Mutating a minibinder against a bacterial class II aldolase/adducin domain protein

A phenylalanine on one of the target's helices, together with a nearby methionine, offers an oily patch in a site otherwise rich in charged side chains. The target is a bacterial class II aldolase/adducin N-terminal domain-containing protein, and its partner is a 66-residue minibinder.

Target sequence: MVKETDIRSEIVYAGKRLKEGGLVTSTDGNISIKDDKYIFITPSGYNKGELNESDIIKISIDAERIDNVIPKPSMEFFMHQFIYRKRPDIRAIIHTHAPFSTSFTVKGSIPDYSLLLESEYLPEASLLGEFKPGSMELARAAGDTSKNYDIILLKKHGVIVLGKDMKKVLEVTERFEFLCRINIYSKLL

Starting binder: MKLYRTEDSDGDFALMTVDSATGKMIEFAMRSDEADADAFVDARKDKYEIIEVTEAEFDAIFNAAR

Co-folded model of the target and the binder:
């Protein structure tokens, strides 16, 4: 049985690591872990590298009263909720505006996995069209796409990575960003 | 007070309650079983006008009410 304080500390740790790696800036990004009944998610308007465990918001997977939750949950909470509903097998989601991954969403393409031999172990990625951040249309599209993809690129927005535990999701987030970075650097040579 | 309900293409239900005076969403719920969705509605039908809508209509109302 995973204790709630372990879930909160994993999210705090992931935030610190993402900030140190330059994958989140200012107050962008959102991180969640799900247990059987609840989604634990980062708050809106917070620096993800400076979170305390008490800042993490606990919301029922089925969602209920959300009008009085303080601090306010991530603007993308419903995107996370839809993904978890469509993929009951996963426990962790990271969404970032990581610069090299996001650059590919602006270009409108997926990075070439063949440029790095170890990229064969990364999940496949899908590129979605342009949706307003925080919209129900984004939540539905991300949820539907998550049925077949563990990496979802959002045109002009950022990247979503989902998986069975936060350690793996964090690793994939970092490695996918590195692949994007190498893709871009190799073209500058 | 209004309760909006929609069913998606996977057979999942989304439901929300909206304060008619403020236009603000009070509750949002998802259910994977029609009986559970009906129970959500039944618990609220004395207080809320029940409105079944398309996904597109639901999404528009959600975006305006959040």
């Amino acid at each position: 049985m995973v204790k709630e304080t372990d879930i909160r500390s994993e999210i705090v740790y992931a935030g610190k690591r993402l900030k140190e790696g330059g994958l989140v800036t200012s107050t962008d990004g959102n991180i969640s872990i799900k247990d059987d009944k609840y989604i634990f998610i980062t708050p809106s308007g917070y620096n993800k590298g400076e979170l305390n465990e008490s800042d993490i918001i606990k919301i029922s997977i089925d969602a209920e009263r959300i009008d009085n939750v303080i601090p306010k949950p991530s603007m993308e909470f419903f995107m996370h909720q839809f993904i978890y509903r469509k993929r009951p097998d996963i426990r962790a989601i990271i969404h970032t505006h990581a610069p090299f991954s996001t650059s590919f969403t602006v270009k409108g393409s997926i990075p070439d996995y063949s440029l790095l031999l170890e990229s064969e172990y990364l999940p496949e990625a899908s590129l979605l069209g342009e949706f307003k951040p925080g919209s129900m249309e984004l939540a539905r599209a991300a949820g539907d796409t998550s049925k077949n993809y563990d990496i979802i690129l959002l045109k002009k927005h950022g990247v979503i990575v989902l998986g069975k535990d936060m350690k793996k999701v964090l690793e994939v987030t970092e490695r996918f960003e590195f692949l994007c970075r190498i893709n871009i650097y190799s073209k500058l040579l | 007070m209004k309760l909006y309900r929609t069913e998606d293409s996977d057979g999942d239900f989304a439901l929300m309650t909206v304060d008619s005076a403020t236009g603000k969403m009070i509750e949002f719920a998802m259910r994977s079983d029609e009986a559970d969705a009906d129970a959500f509605v039944d618990a609220r039908k004395d207080k809320y006008e029940i409105i079944e809508v398309t996904e597109a209509e639901f999404d528009a109302i959600f975006n305006a009410a959040r």

Every verdict on binding here is computed from the interface of a predicted structure, so neither structures nor outcomes are measured.

At the start, the binder's third strand runs along the target loop containing Glu64, while its second helix lies against the target's Met136 and Arg140. Both elements touch that target phenylalanine, Phe78. Each step mutates the incumbent, meaning the best binder so far.

1. Q: Binder Met30 rests on the target's Gln81, Phe82 and Arg85. Binder Arg66 touches target Phe78 and hydrogen-bonds to the target backbone at Met75 and Gly134. What do M30I and R66N do together? A: They are predicted to weaken binding greatly, and no reliable bound arrangement emerges. Asparagine may be too short to make the arginine's backbone bonds, though the two mutations are not tested apart.

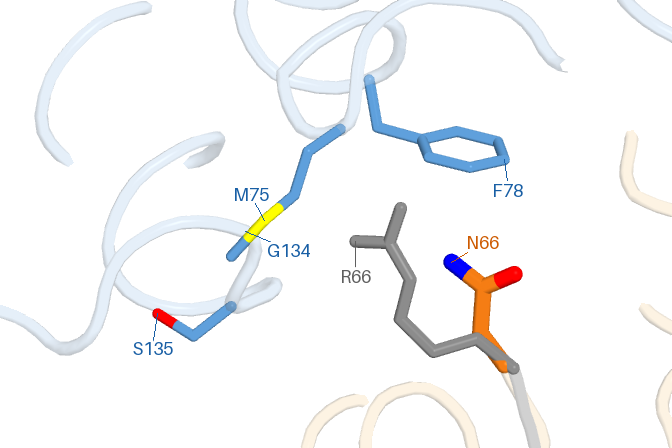
R66N overlaid on the earlier pose, with the old side chain gray, the new one orange and target Met75, Phe78 and Gly134 blue. Each close-up shows one of several predicted models, with close polar atoms joined by dashes; the text counts only contacts that most of the models share.

2. Q: Binder Arg31 lies against target Asp62. Binder Asp59 touches the target's Met136 and forms a salt bridge with its Arg140, close to its negatively charged Glu137. How do R31K and D59L fare? A: The variant is expected to be a much weaker binder, and its position on the target is uncertain. Leucine offers the target arginine no polar partner, which may contribute.

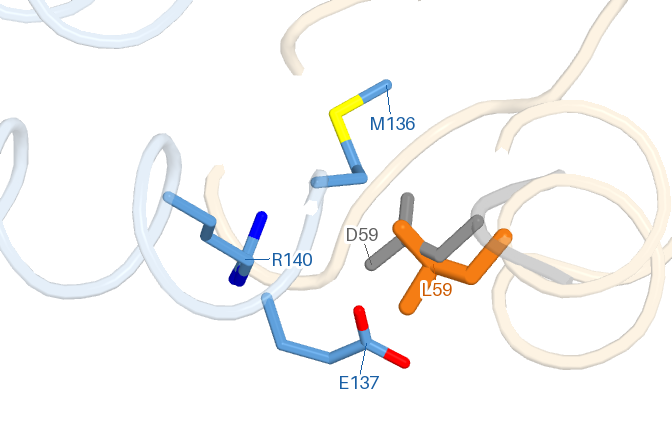
D59L beside target Met136, Glu137 and Arg140.

3. Q: Binder Ile26 touches target Arg65. Binder Phe28 pairs its backbone with target Glu64 and sets its ring against target Phe78, Gln81 and Met136. What follows from I26L and F28M, plus D59E opposite target Arg140? A: Predicted affinity is far lower, with no trustworthy pose to inspect. Each mutation looks conservative, but a flexible methionine may fill the oily patch less well than a flat ring does.

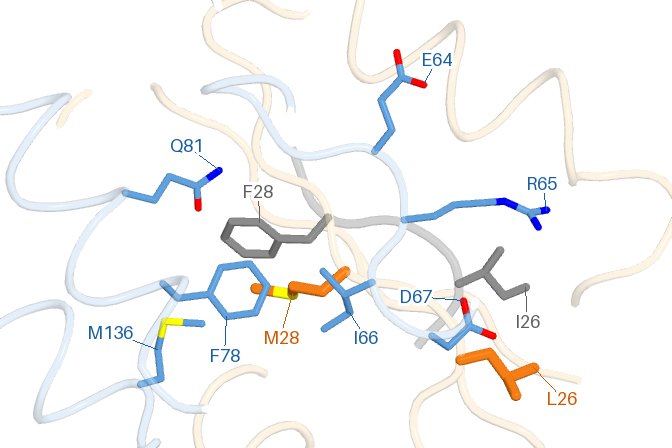
F28M and I26L with target Glu64, Arg65, Phe78, Gln81 and Met136.

4. Q: I26V, M30I and R31F all alter the binder's third strand, where the old residues meet the target's Arg65, its helix around Phe82, and its Asp62, respectively. What is the effect? A: The set is predicted to be severely damaging, so the starting design remains the incumbent. The complex cannot be modelled with confidence. One possible cost is the exchange of a positive charge for a bulky nonpolar ring beside an acidic loop.

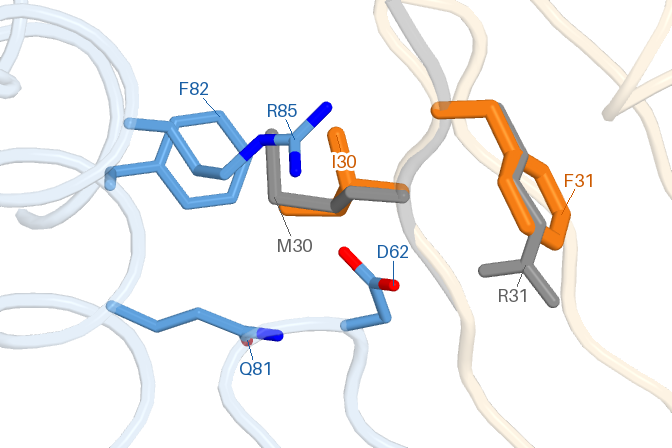
M30I and R31F overlaid on the earlier pose, near target Asp62, Gln81, Phe82 and Arg85.

5. Q: Asp12, on the binder's second strand, forms a salt bridge with target Lys86. Binder Ser20 sits in a loop without lasting target contact, and binder Met30 leans on the helix around target Phe82. What do D12E, S20T and M30I bring? A: They are predicted to strengthen binding, and all three are carried forward. Binder Glu12 pairs with both Arg85 and Lys86 of the target, presumably through its extra length, while Ile30 keeps the methionine's contacts. The gain cannot be assigned to one mutation, but it suggests that the companions of M30I were the trouble in steps 1 and 4.

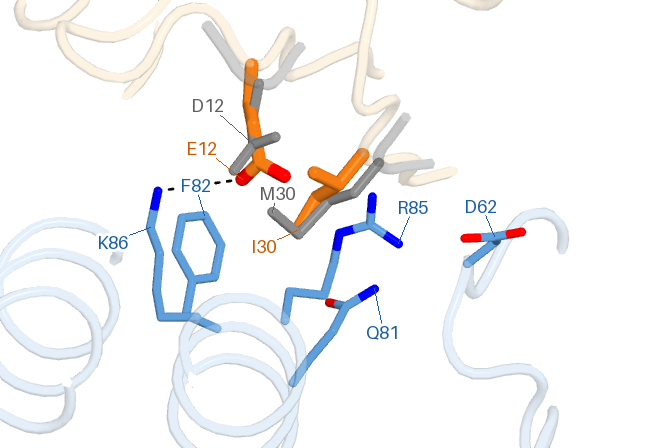
M30I and D12E with target Gln81, Phe82, Arg85 and Lys86.

6. Q: Ala14, on the binder's second strand, only grazes target Arg140, and the binder's Ser9 and Ala64 have no consistent partner on the target. How does a variant with S9A, A14N and A64K compare? A: It is predicted to bind better and becomes the incumbent. The new Asn14 hydrogen-bonds to target Arg140, a plausible benefit of placing an amide oxygen within reach, while the other two positions still lack regular contacts. Elsewhere, binder Asp8 moves its salt bridge from target Lys86 to Arg140, and binder Ile26 gains contact with target Asp67.

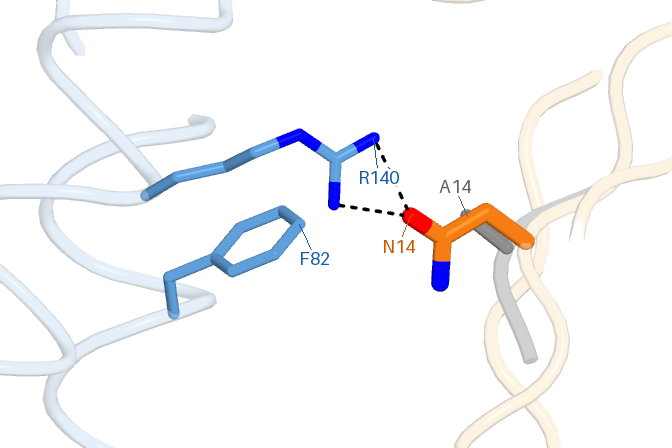
A14N beside target Phe82 and Arg140.

7. Q: Binder Phe28 now nestles among target Phe78, Gln81, Phe82 and Met136. On the binder's second helix, Phe58 brushes target Met136 and Arg140, and Asp59 pairs with that arginine. What happens with F28I, F58Y and D59E? A: The variant is predicted to bind far worse and has no dependable placement. As in step 3, loss of the ring coincides with a longer acid at position 59, so either could be responsible, as could the added tyrosine hydroxyl.

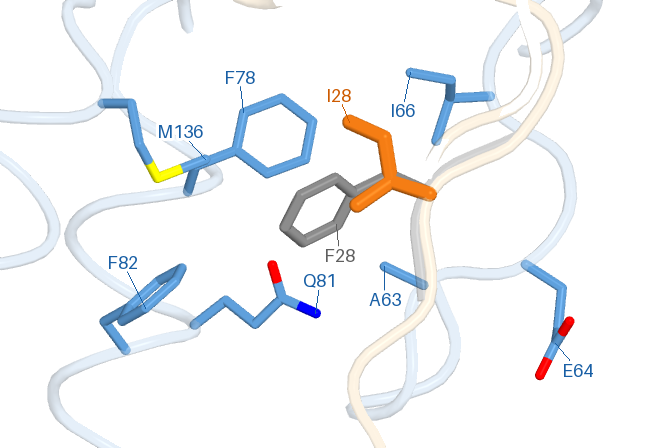
F28I overlaid on the earlier pose, among target Glu64, Phe78, Gln81, Phe82 and Met136.

8. Q: Binder Asp59 has both an opposite charge, target Arg140, and a like charge, target Glu137, as neighbours. Binder Ala65 makes no persistent target contact. What comes of D59N with A65S? A: The pair is predicted to be advantageous, and both mutations are kept. The new Asn59 hydrogen-bonds to target Arg140 and fits against target Met136 and Glu137. A neutral amide of similar size probably preserves a polar link to the arginine while easing repulsion from the glutamate, although A65S may also contribute.

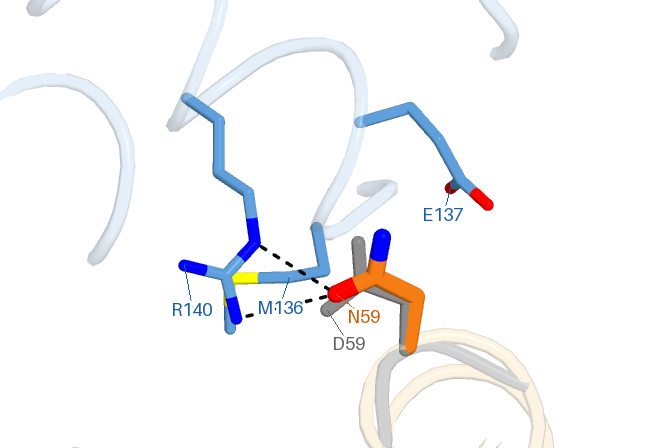
D59N with target Met136, Glu137 and Arg140.

9. Q: Binder Glu12 bridges to target Arg85 and Lys86. Binder Ile26 touches target Arg65 and Asp67 and makes backbone hydrogen bonds with target Ile66 and Asp67. What if E12D and I26V shorten both side chains? A: The mutations are predicted to be tolerated, with binding about level, and the incumbent stays. Val26 retains the isoleucine's contacts, whereas Asp12 reaches only target Lys86, suggesting that the bridge to Arg85 is dispensable here. Binder Met25 also picks up target Phe78, and binder Ile30 loses target Gln81.

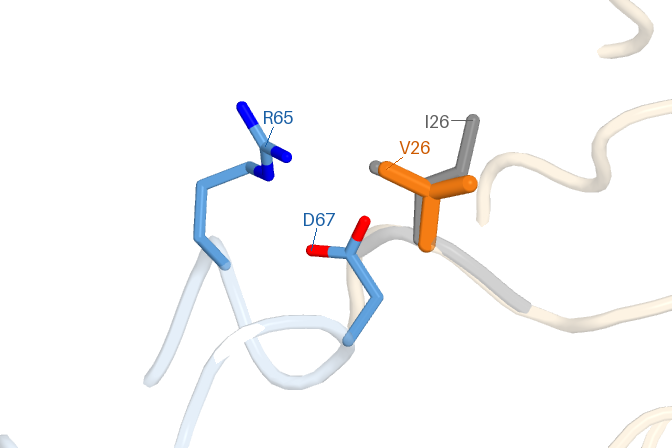
I26V beside target Arg65 and Asp67.

10. Q: Binder Asn59 hydrogen-bonds to target Arg140, binder Asn63 to target Glu137 and the Met136 backbone, and binder Arg66 to the backbone of target Gly134. How do N59K, N63Y and R66T fare? A: Predicted affinity is much lower, and the model settles on no convincing complex. Several costs are plausible: lysine brings positive charge beside an arginine, tyrosine is bulky for an asparagine's place, and threonine lacks arginine's reach.

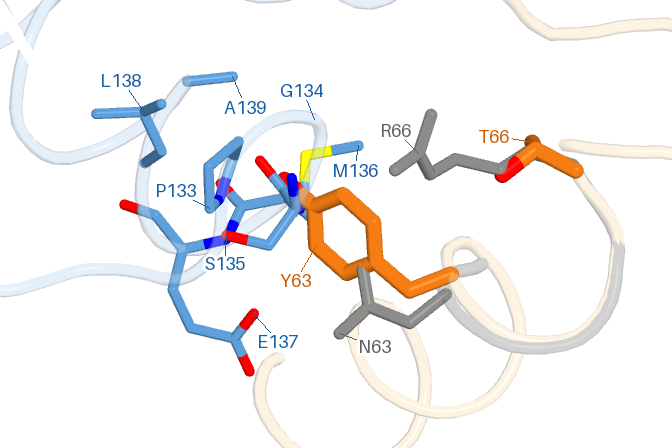
R66T and N63Y overlaid on the earlier pose, near target Gly134, Ser135, Met136 and Glu137.

11. Q: The binder's Glu12 pairs with target Arg85 and Lys86, its Asn14 with target Arg140, and its Asn63 with target Met136 and Glu137. What do E12K, N14G and N63Q do? A: They are predicted to weaken binding sharply, leaving the new contacts unknown. Lysine probably repels the basic target pair, glycine has no side chain to bond with, and glutamine may carry its amide too far.

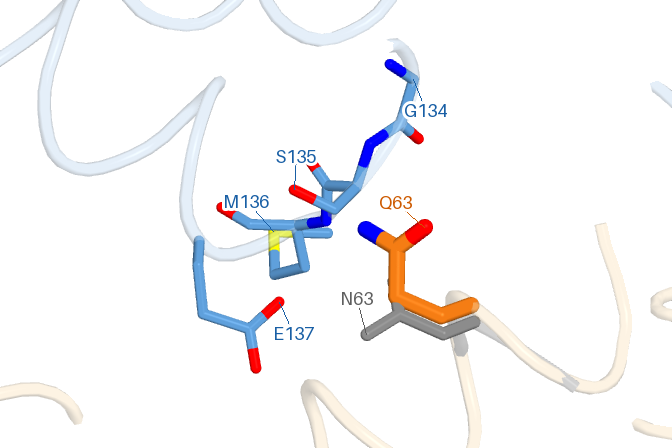
N63Q overlaid on the earlier pose, beside target Ser135, Met136 and Glu137.

12. Q: Binder Phe28 occupies the oily patch and pairs its backbone with target Glu64, while binder Glu12 and Ile30 both meet target Arg85. What results from F28M with the reversions E12D and I30M? A: This is expected to be a far weaker binder. Met28 still touches the patch, but its backbone pairs with target Asp62 instead. Met30 trades target Gln81 for Lys86, Asp12 bridges only to that lysine, and binder Ile26 loses target Asp67. The strand appears to slip, perhaps because the ring helps hold it in register, though the reversions may share the blame.

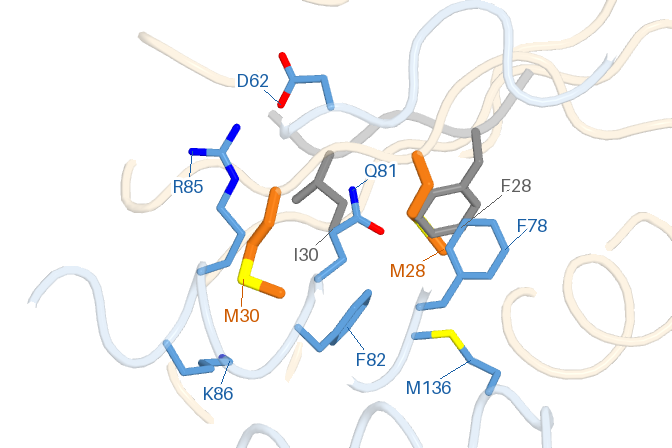
F28M and I30M with target Asp62, Phe78, Phe82, Arg85, Lys86 and Met136.

13. Q: Asp10, in a binder loop, forms salt bridges with target Lys86 and Lys147. Binder Asn14 bonds to target Arg140, and binder Phe62 presses against target Phe78 and Met136. What is the effect of D10E, N14M and F62Y? A: The combination is predicted to be highly damaging. Glu10 and Tyr62 keep their predecessors' partners, but Met14 loses the hydrogen bond and merely skims the target. The binder's Glu27 and Arg31 also lose contact with target Glu64. These losses may matter, yet the contacts do not clearly explain so large a drop.

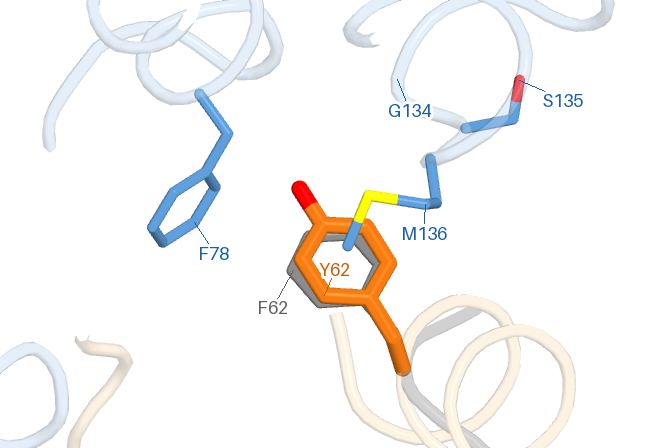
F62Y beside target Phe78, Gly134, Ser135 and Met136.

14. Q: Binder Glu27 lies against the target's Arg65 and its like-charged Glu64. Binder Asn63 touches target Ser135 and bonds to the next two target residues. How does a variant with E27Q and N63L compare? A: It is predicted to bind much worse, and its docking is unresolved. Leucine cannot make the asparagine's side-chain hydrogen bonds, a loss that may outweigh any relief of repulsion at position 27.

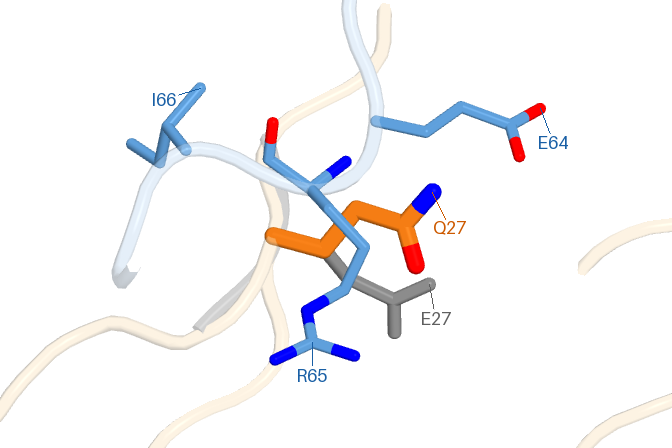
E27Q overlaid on the earlier pose, near target Glu64, Arg65 and Ile66.

15. Q: Binder Phe28 sits against target Phe78 and its neighbours, the binder's loop residue Ser32 lightly contacts target Arg85, and binder Asn63 bonds to target Met136 and Glu137. What do F28M, S32P and N63R produce? A: Predicted affinity is far lower, with no credible bound structure. Removing the ring and the short amide could loosen both strand and helix, and proline may also constrain the loop.

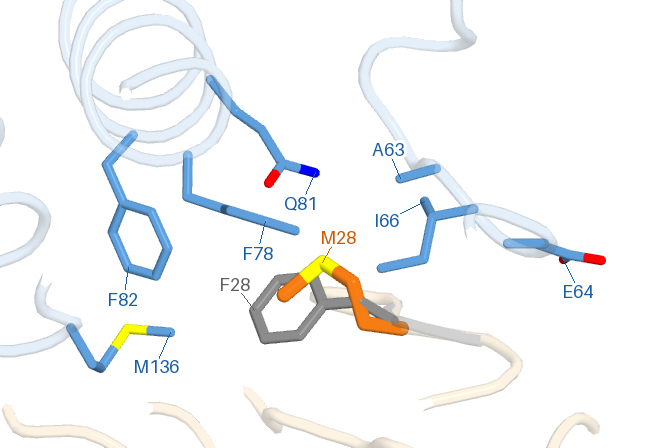
F28M overlaid on the earlier pose, among target Glu64, Phe78, Gln81, Phe82 and Met136.

The best design overall is the incumbent from step 8, carrying S9A, D12E, A14N, S20T, M30I, D59N, A64K and A65S. It is expected to be a much stronger binder than the starting design, and its interface is modelled with confidence.

Final binder: MKLYRTEDADGEFNLMTVDTATGKMIEFAIRSDEADADAFVDARKDKYEIIEVTEAEFNAIFNKSR

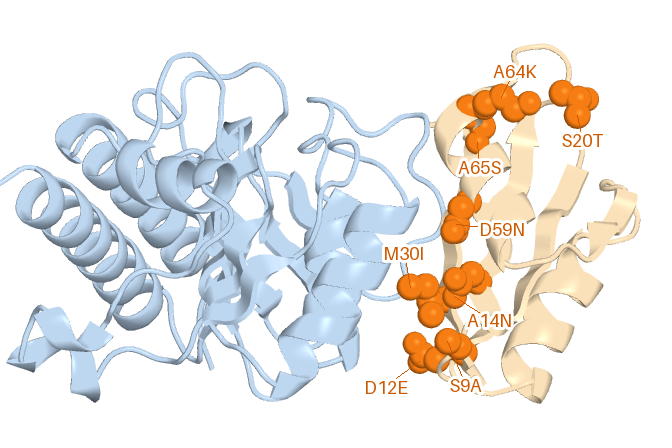
The whole final complex, with the target pale blue, the binder pale orange and side chains that differ from the start as orange spheres.

Against this target, the predictions favor a nonpolar centre, with the binder's Phe28 and Phe62 covering target Phe78 and Met136, and binder Ile30 against target Phe82. Alongside it, binder positions 26 and 28 pair their backbones with the target loop from Glu64 to Asp67, and either isoleucine or valine appears to suit position 26.

Around that centre, they favor polar groups of suitable reach. Acids at binder positions 10 and 12 face the target's Arg85, Lys86 and Lys147. Asparagines at 14 and 59 join binder Glu55 around target Arg140, while binder Asn63 and Arg66 hydrogen-bond to the target stretch from Gly134 to Glu137, and binder Arg31 pairs with target Glu64.

Because mutations always come in groups here, warnings about single positions are inferences. Every variant that replaces the binder's Phe28, Arg31, Asn63 or Arg66 is predicted to bind far worse, as is every one that gives up Asn14 once it is in place. The predictions also argue against a positive charge at binder position 12, and against leucine, glutamate or lysine at 59.